Client: The target is the CI repressor from Gluconacetobacter: MDVSSIIKRAGGVVAVARAINRHPSTISGWRRVPAEVAVDVAQLAGLEPSDIRPDVFRDPKSLAHGEIAA

The starting nanobody, numbered sequentially along the chain, is: QVQLQESGGGLEQAGDSLRLSCAASGLRFGLIAMGWFRQAPGKEREFVAYINLLLGTIYYTNSVKGRFTISRDNAKNTVYLQMNSLKPEDTAVYYCARGYAGGDPYDEEDYNYWGQGTQVTVSS

Computed backbone of the complex, before any changes:
């Protein structure tokens, strides 16, 4: 899912900016969702963090026993 | 793991009031949208009310406007539906649902977690 589709699901640039306390111009310039706000953006968009930053977050159901921190 | 739990359903007489609760867990409460839907026997499930918890935007279906009020308690991670001036046609199973913030409030496909439902019955 591309970054513009994620932002639209999340309620648009202004909604994301409000949720993560950034200027809207910062969100408008994203090429991908930054890892440090990926959890909050995922919740706005109705996604898992692994859906938007799979390089940082792993799908909980795909983890072997013991990799899930409990 | 996101969980939604409805409560507050019951049997009421026409003209009475009832408050439904939807407690949410496993999420940051202020970063979601919440909706109430209802399904009467033999009918399709229909939209009742919506709140965007980040932006504060609220919608109601026309038949409940002025009678039902959606609200929230951020400390309890709970959304409420205050139902006043109840009518027999309000009889249904009421579901709360969590949607994404940019979704269409009226479109069930834009809600990705659903509660189990609570029965509301209004006798004349």
């Amino acid at each position: 899912m591309d970054v513009s589709s994620i932002i639209k699901r999340a309620g648009g640039v202004v909604a994301v900016a409000r949720a993560i306390n950034r200027h809207p111009s910062t969100i408008s310039g994203w090429r991908r969702v930054p890892a440090e706000v990926a959890v909050d953006v995922a919740q706005l968009a109705g996604l898992e963090p692994s859906d938007i930053r799979p390089d940082v977050f792993r799908d909980p159901k795909s983890l072997a026993h013991g990799e899930i921190a409990a | 793991q996101v969980q939604l739990q409805e409560s507050g359903g019951g049997l009421e007489q026409a003209g009475d009031s009832l408050r439904l609760s939807c407690a949410a867990s496993g999420l940051r409460f202020g970063l979601i949208a919440m909706g109430w839907f209802r399904q009467a026997p033999g009918k399709e499930r229909e939209f009742v009310a919506y709140i965007n918890l980040l932006l504060g935007t609220i919608y109601y279906t026309n038949s409940v406007k002025g009678r039902f009020t959606i609200s929230r308690d951020n400390a309890k991670n709970t959304v409420y539906l205050q139902m006043n001036s109840l009518k027999p046609e309000d009889t249904a199973v009421y579901y709360c649902a969590r949607g994404y913030a940019g979704g269409d409030p009226y479109d069930e496909e834009d809600y990705n977690y659903w509660g189990q439902g609570t029965q509301v019955t209004v006798s004349s």

Consultant: All structures and outcomes here are computed predictions about the interface, not measurements.

Client: I'm thinking about p.Gly56Asp/p.Tyr100Trp for the binder. Gly56 in CDR2 has no steady target contact, while Tyr100 in CDR3 rests against the target's Arg9 and Ala45. Worth it?

Consultant: Probably, yes. A gain in binding is predicted, making this the best design so far. Asp56 forms a salt bridge with target Arg18, and the larger Trp100 ring adds Gly46 to its contacts. Binder Arg28 gains target Val39, though binder Arg98 loses a hydrogen bond to the target's Gln43 backbone. Either substitution could be responsible.

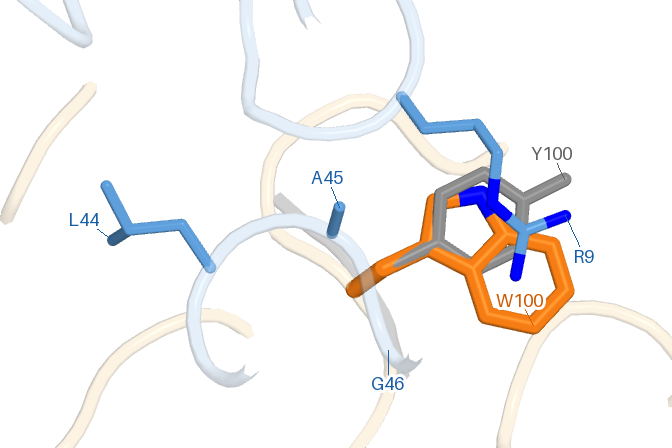
Position 100 in p.Tyr100Trp, old side chain gray and new orange, with target Arg9, Leu44, Ala45 and Gly46 in blue. Throughout, dashed lines are the polar contacts of just the one model drawn; the text goes by what most predictions agree on, which may be fewer bonds.

Client: Does p.Asp56Phe, which removes that salt bridge, improve or worsen binding?

Consultant: Neither; it is predicted to be neutral, so Asp56 stays. Phe56 lies against target Arg18 instead. Ring contact may substitute for charge pairing, or this position may contribute little.

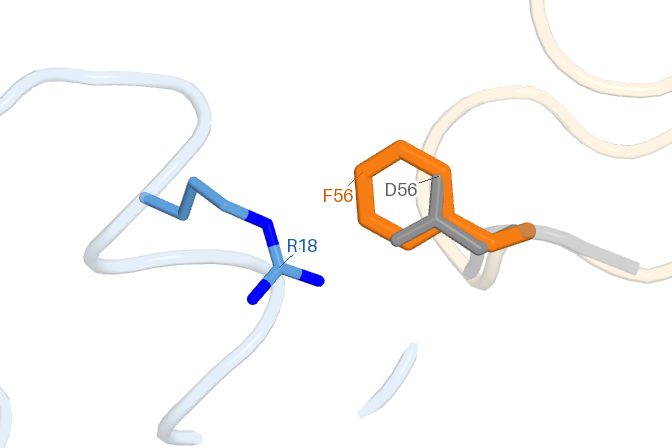
The p.Asp56Phe substitution beside target Arg18.

Client: Leu54 in CDR2 touches target Ala15, Arg18 and Ala19, with a backbone hydrogen bond to Arg18. Is p.Leu54Tyr expected to enhance or reduce affinity?

Consultant: It is expected to reduce it, so Leu54 stays. Tyr54 keeps the hydrogen bond and Ala19, but trades packing with Ala15 and Arg18 for target Leu44. The ring is probably too bulky to settle against this helix.

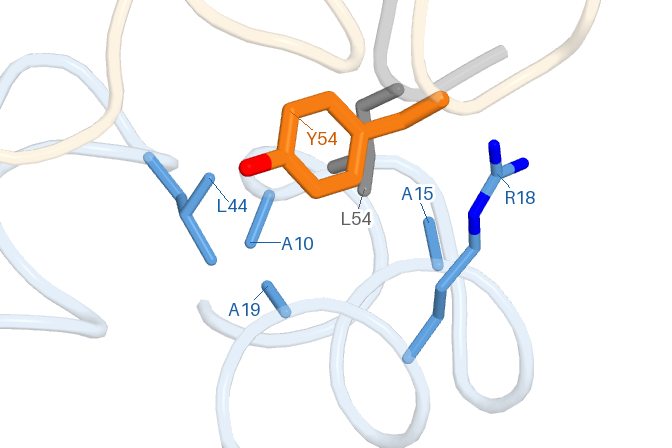
The p.Leu54Tyr substitution with target Ala10, Ala15, Arg18, Ala19 and Leu44.

Client: Phe29 in CDR1 contacts target Ala19, Ile20, Asp40 and Leu44. What happens to binding in the p.Phe29Tyr variant?

Consultant: It likely stays put, and Phe29 is retained. Tyr29 hydrogen-bonds to Asp40 and reaches target Gln43, but loses Ile20. The gains and loss may cancel.

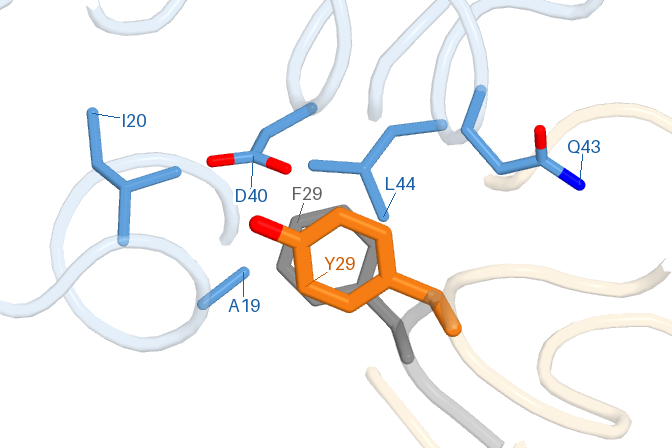
The p.Phe29Tyr substitution with target Ala19, Ile20, Asp40, Gln43 and Leu44.

Client: Leu53 in CDR2 only grazes target Arg18. Is complex formation favoured or disfavoured by p.Leu53Tyr?

Consultant: Neither, in the prediction, so Leu53 remains. Tyr53 makes a backbone hydrogen bond to Arg18, but the ring finds nothing to lean on, which may be why it adds little.

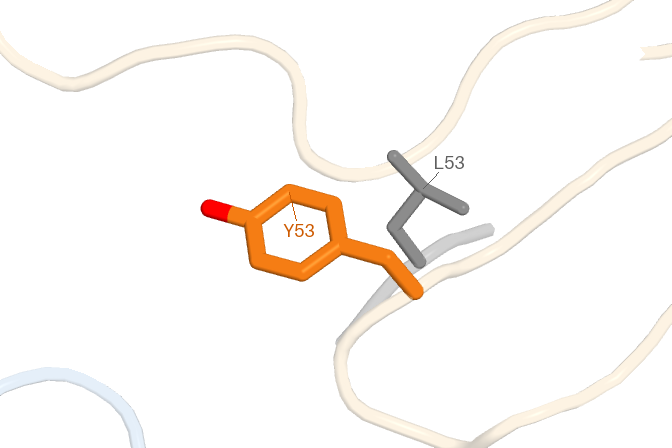
The p.Leu53Tyr substitution, with no target residue near enough to draw.

Client: Tyr113 in CDR3 has no lasting target contact. How does p.Tyr113Ser compare in affinity with the best design so far?

Consultant: It is predicted to match it closely and is not adopted. Ser113 makes no lasting contact either, so the position seems peripheral.

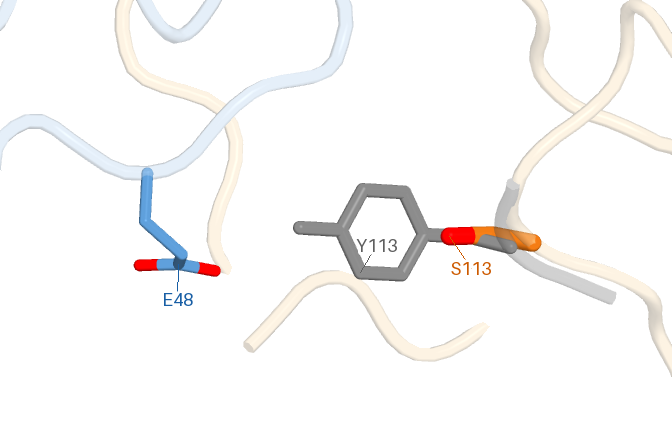
The p.Tyr113Ser substitution with target Glu48.

Client: Ala101 in CDR3 touches target Ala10 and shares a backbone-to-backbone hydrogen bond with target Leu44. Is p.Ala101Ile worth it?

Consultant: Probably, yes. Binding is predicted to rise, and this becomes the best design so far. Ile101 keeps both interactions and also nestles against target Gly11 and Leu44, apparently filling nonpolar space that alanine leaves empty. Binder Arg98 regains its bond to the target's Gln43 backbone, while binder Arg28 leaves Val39.

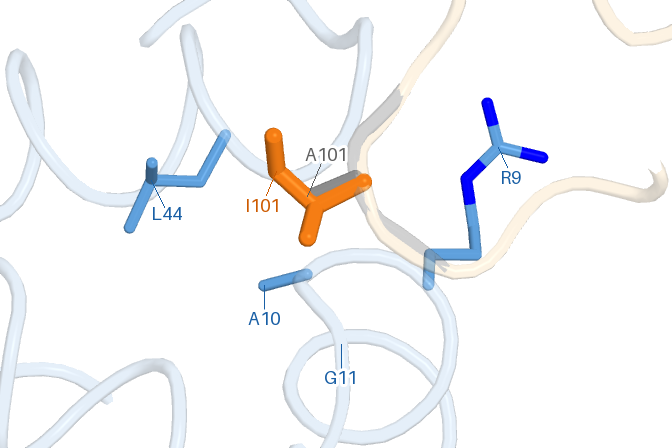
The p.Ala101Ile substitution with target Arg9, Ala10, Gly11 and Leu44.

Client: Binder Leu54 still sits against target Ala15, Arg18 and Ala19. Does p.Leu54Val improve or worsen binding?

Consultant: It improves predicted binding, giving a new best design so far. Val54 gives up Ala15 but keeps the other two and the backbone hydrogen bond to Arg18. CDR1 also shifts: Leu31 gains target Asp40 and Gln43, and Arg28 packs against Gln43, while Phe29 loses its hold on Asp40, Gln43 and Leu44. Considering tyrosine's result, a compact side chain may let the binder seat better.

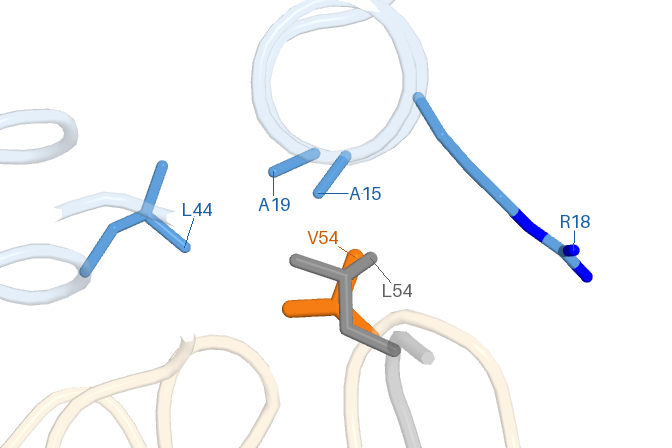
The p.Leu54Val substitution with target Ala15, Arg18, Ala19 and Leu44.

Client: Binder Trp100 lies against target Arg9 and Ala45. Is p.Trp100Asp expected to enhance or reduce affinity?

Consultant: It is expected to reduce it greatly, so Trp100 stays. The variant has no reliable modelled placement on the target. Aspartate could in principle pair with Arg9, but the site probably needs the broad surface of a ring.

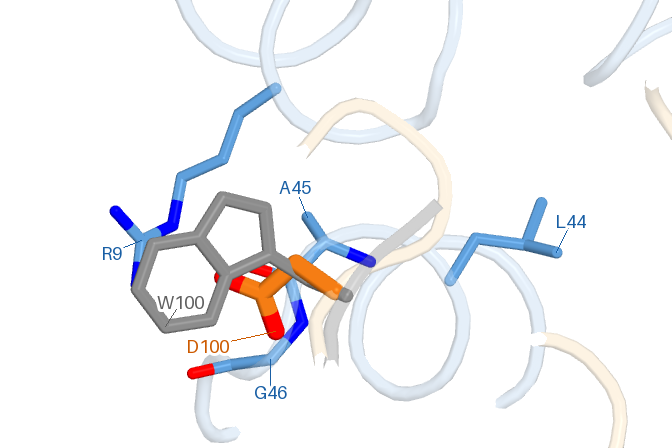
The p.Trp100Asp variant laid onto the earlier design's pose, with target Arg9, Leu44, Ala45 and Gly46.

Client: Arg28 in CDR1 makes a salt bridge with target Asp40, plus a backbone hydrogen bond and packing with Gln43. Asn112 in CDR3 just brushes target Gly46. What happens to binding with p.Arg28Lys/p.Asn112Phe?

Consultant: It likely drops sharply, and neither is kept. No dependable bound arrangement emerges. Lysine keeps the charge but lacks arginine's flat, hydrogen-bonding tip, and phenylalanine adds bulk; either could be the cause.

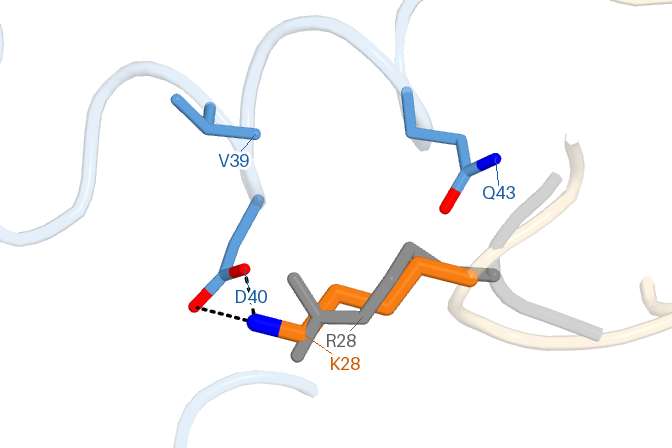
The p.Arg28Lys substitution with target Val39, Asp40 and Gln43.

Client: Binder Trp100 covers target Arg9 and Ala45, and binder Ile101 meets Ala10, Gly11 and Leu44. Is complex formation favoured or disfavoured by p.Trp100Ser/p.Ile101Ala?

Consultant: Strongly disfavoured in the prediction, so both are dropped. How this variant would sit is unclear. Shrinking both side chains presumably strips away much of CDR3's packing, though their shares cannot be separated.

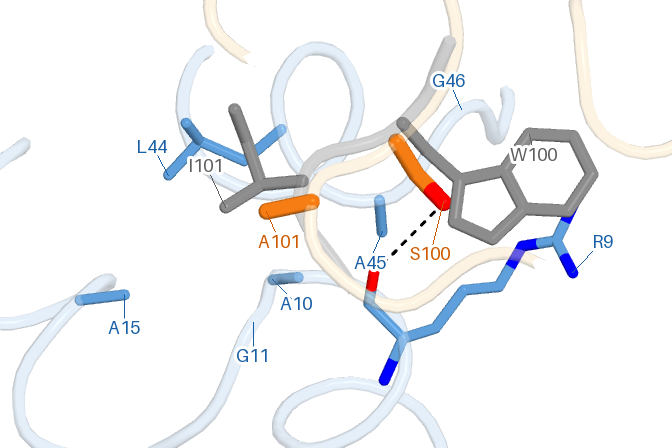
The p.Trp100Ser/p.Ile101Ala substitutions with target Arg9, Ala10, Gly11, Ala15, Leu44, Ala45 and Gly46.

Client: Given binder Asn112's faint contact with target Gly46, how does p.Asn112His compare with the best design so far?

Consultant: Its predicted affinity falls far short, with no trustworthy model of the complex, so Asn112 stays. That faint contact does not explain the loss. It does suggest that the earlier pair's decline need not come from Lys28.

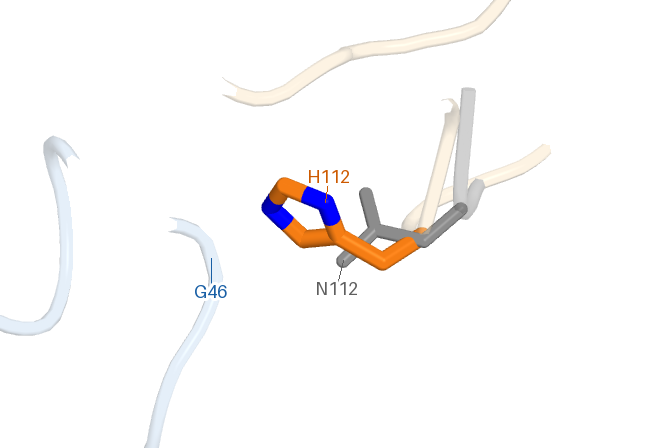
The p.Asn112His substitution beside target Gly46.

Client: Leu55 in CDR2 leans on target Ala15. Would p.Leu55Met be worth it?

Consultant: Probably not; binding is predicted to fall steeply, and Leu55 is kept. The binder's position becomes uncertain. Flexible methionine may fit less snugly than branched leucine, but that hardly accounts for so large an effect.

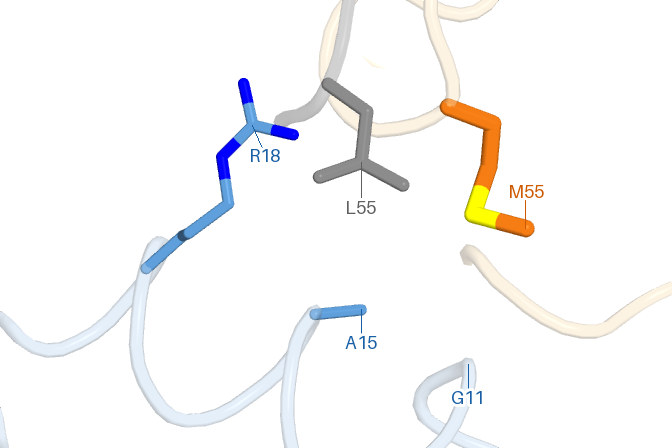
The p.Leu55Met substitution with target Gly11, Ala15 and Arg18.

Client: Gly102 in CDR3 hydrogen-bonds to target Arg9, backbone to backbone. Does p.Gly102Ser improve or worsen binding?

Consultant: It worsens predicted binding greatly, leaving no convincing complex, so Gly102 stays. The close backbone approach may leave no room for a side chain, or require a bend that glycine adopts most easily.

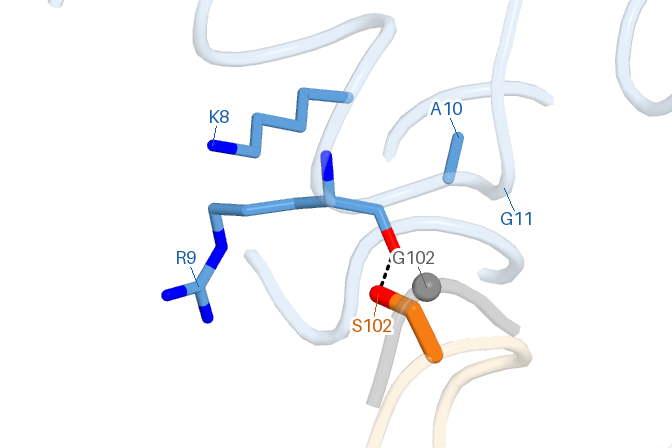
The p.Gly102Ser substitution with target Lys8, Arg9, Ala10 and Gly11.

Client: Leu31 in CDR1 touches target Asp40, Gln43 and Leu44, and binder Ile101 touches Ala10, Gly11 and Leu44. Is p.Leu31Ile/p.Ile101Ala expected to enhance or reduce affinity?

Consultant: It is expected to reduce it greatly, and neither is carried forward. Ile31 has no steady target contact, and Ala101 keeps only Ala10 and the backbone bond to Leu44. Binder Phe29 and Ile32 move onto Leu44, but Val54, Leu55 and Arg98 each lose a contact. Both substitutions remove packing around target Leu44, which may unsettle the wider interface.

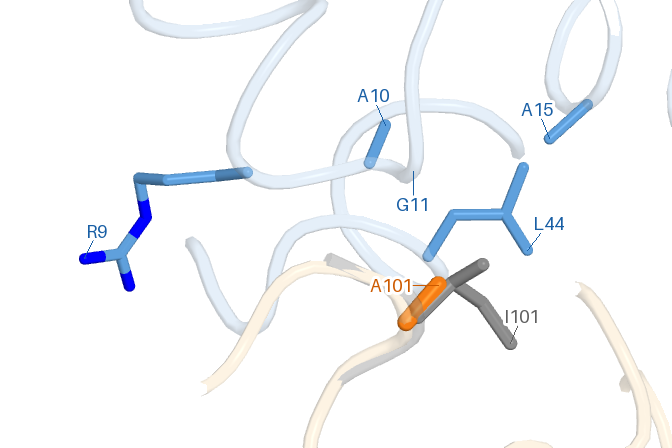
The p.Ile101Ala substitution with target Arg9, Ala10, Gly11, Ala15 and Leu44.

Client: Binder Arg28 engages target Asp40 and Gln43, and binder Gly102 bonds to the target's Arg9 backbone. What happens to binding with p.Arg28Lys/p.Gly102Asp?

Consultant: It likely plunges, and both are discarded. No credible binding position is found. The serine result suggests that replacing Gly102 could be enough, so lysine's own effect remains unknown.

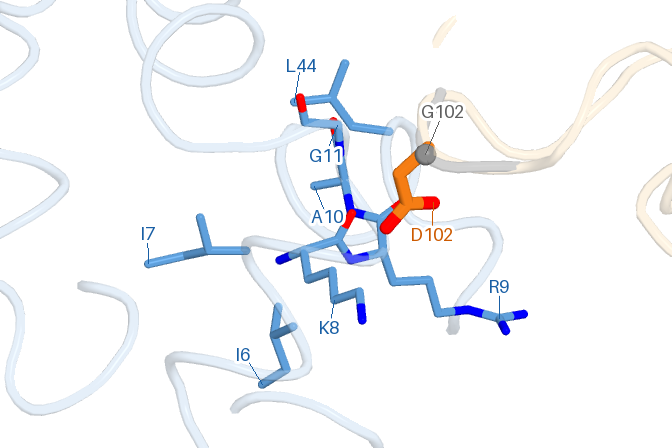
The p.Gly102Asp substitution laid onto the earlier design's pose, with target Ile6, Ile7, Lys8, Arg9, Ala10, Gly11 and Leu44.

Client: Which design is best overall?

Consultant: The one carrying p.Leu54Val/p.Gly56Asp/p.Tyr100Trp/p.Ala101Ile, predicted to bind far better than the start, with a confidently modelled interface: QVQLQESGGGLEQAGDSLRLSCAASGLRFGLIAMGWFRQAPGKEREFVAYINLVLDTIYYTNSVKGRFTISRDNAKNTVYLQMNSLKPEDTAVYYCARGWIGGDPYDEEDYNYWGQGTQVTVSS

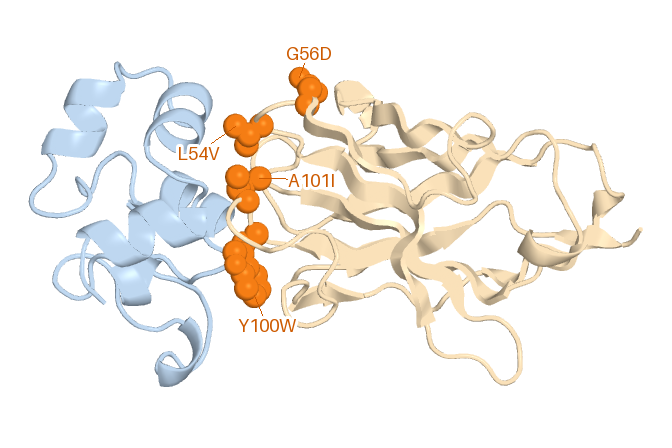
The whole final complex, target pale blue and binder pale orange, with side chains that differ from the start as orange spheres.

Client: What does this target want from a binder?

Consultant: The predictions favour close packing against its helices, held by backbone hydrogen bonds. In CDR3, that means a large aromatic at 100 over target Arg9 and Ala45, isoleucine at 101 against Ala10, Gly11 and Leu44, and glycine at 102 bonding to Arg9, with binder Arg98 reaching the Gln43 backbone. In CDR2, they favour compact valine at 54 against target Arg18 and Ala19, and leucine at 55 on Ala15. In CDR1, Arg28 pairs with target Asp40, Leu31 covers Asp40, Gln43 and Leu44, and Ile32 touches Gln43, though none of these three is varied alone.

Binder positions 29, 53, 56 and 113 tolerate the alternatives tried, and Asp56's salt bridge is not among the final design's steady contacts. The predictions argue against a bulky ring at 54, methionine at 55, a small polar residue at 100, a side chain at 102, and replacing Asn112 with a ring.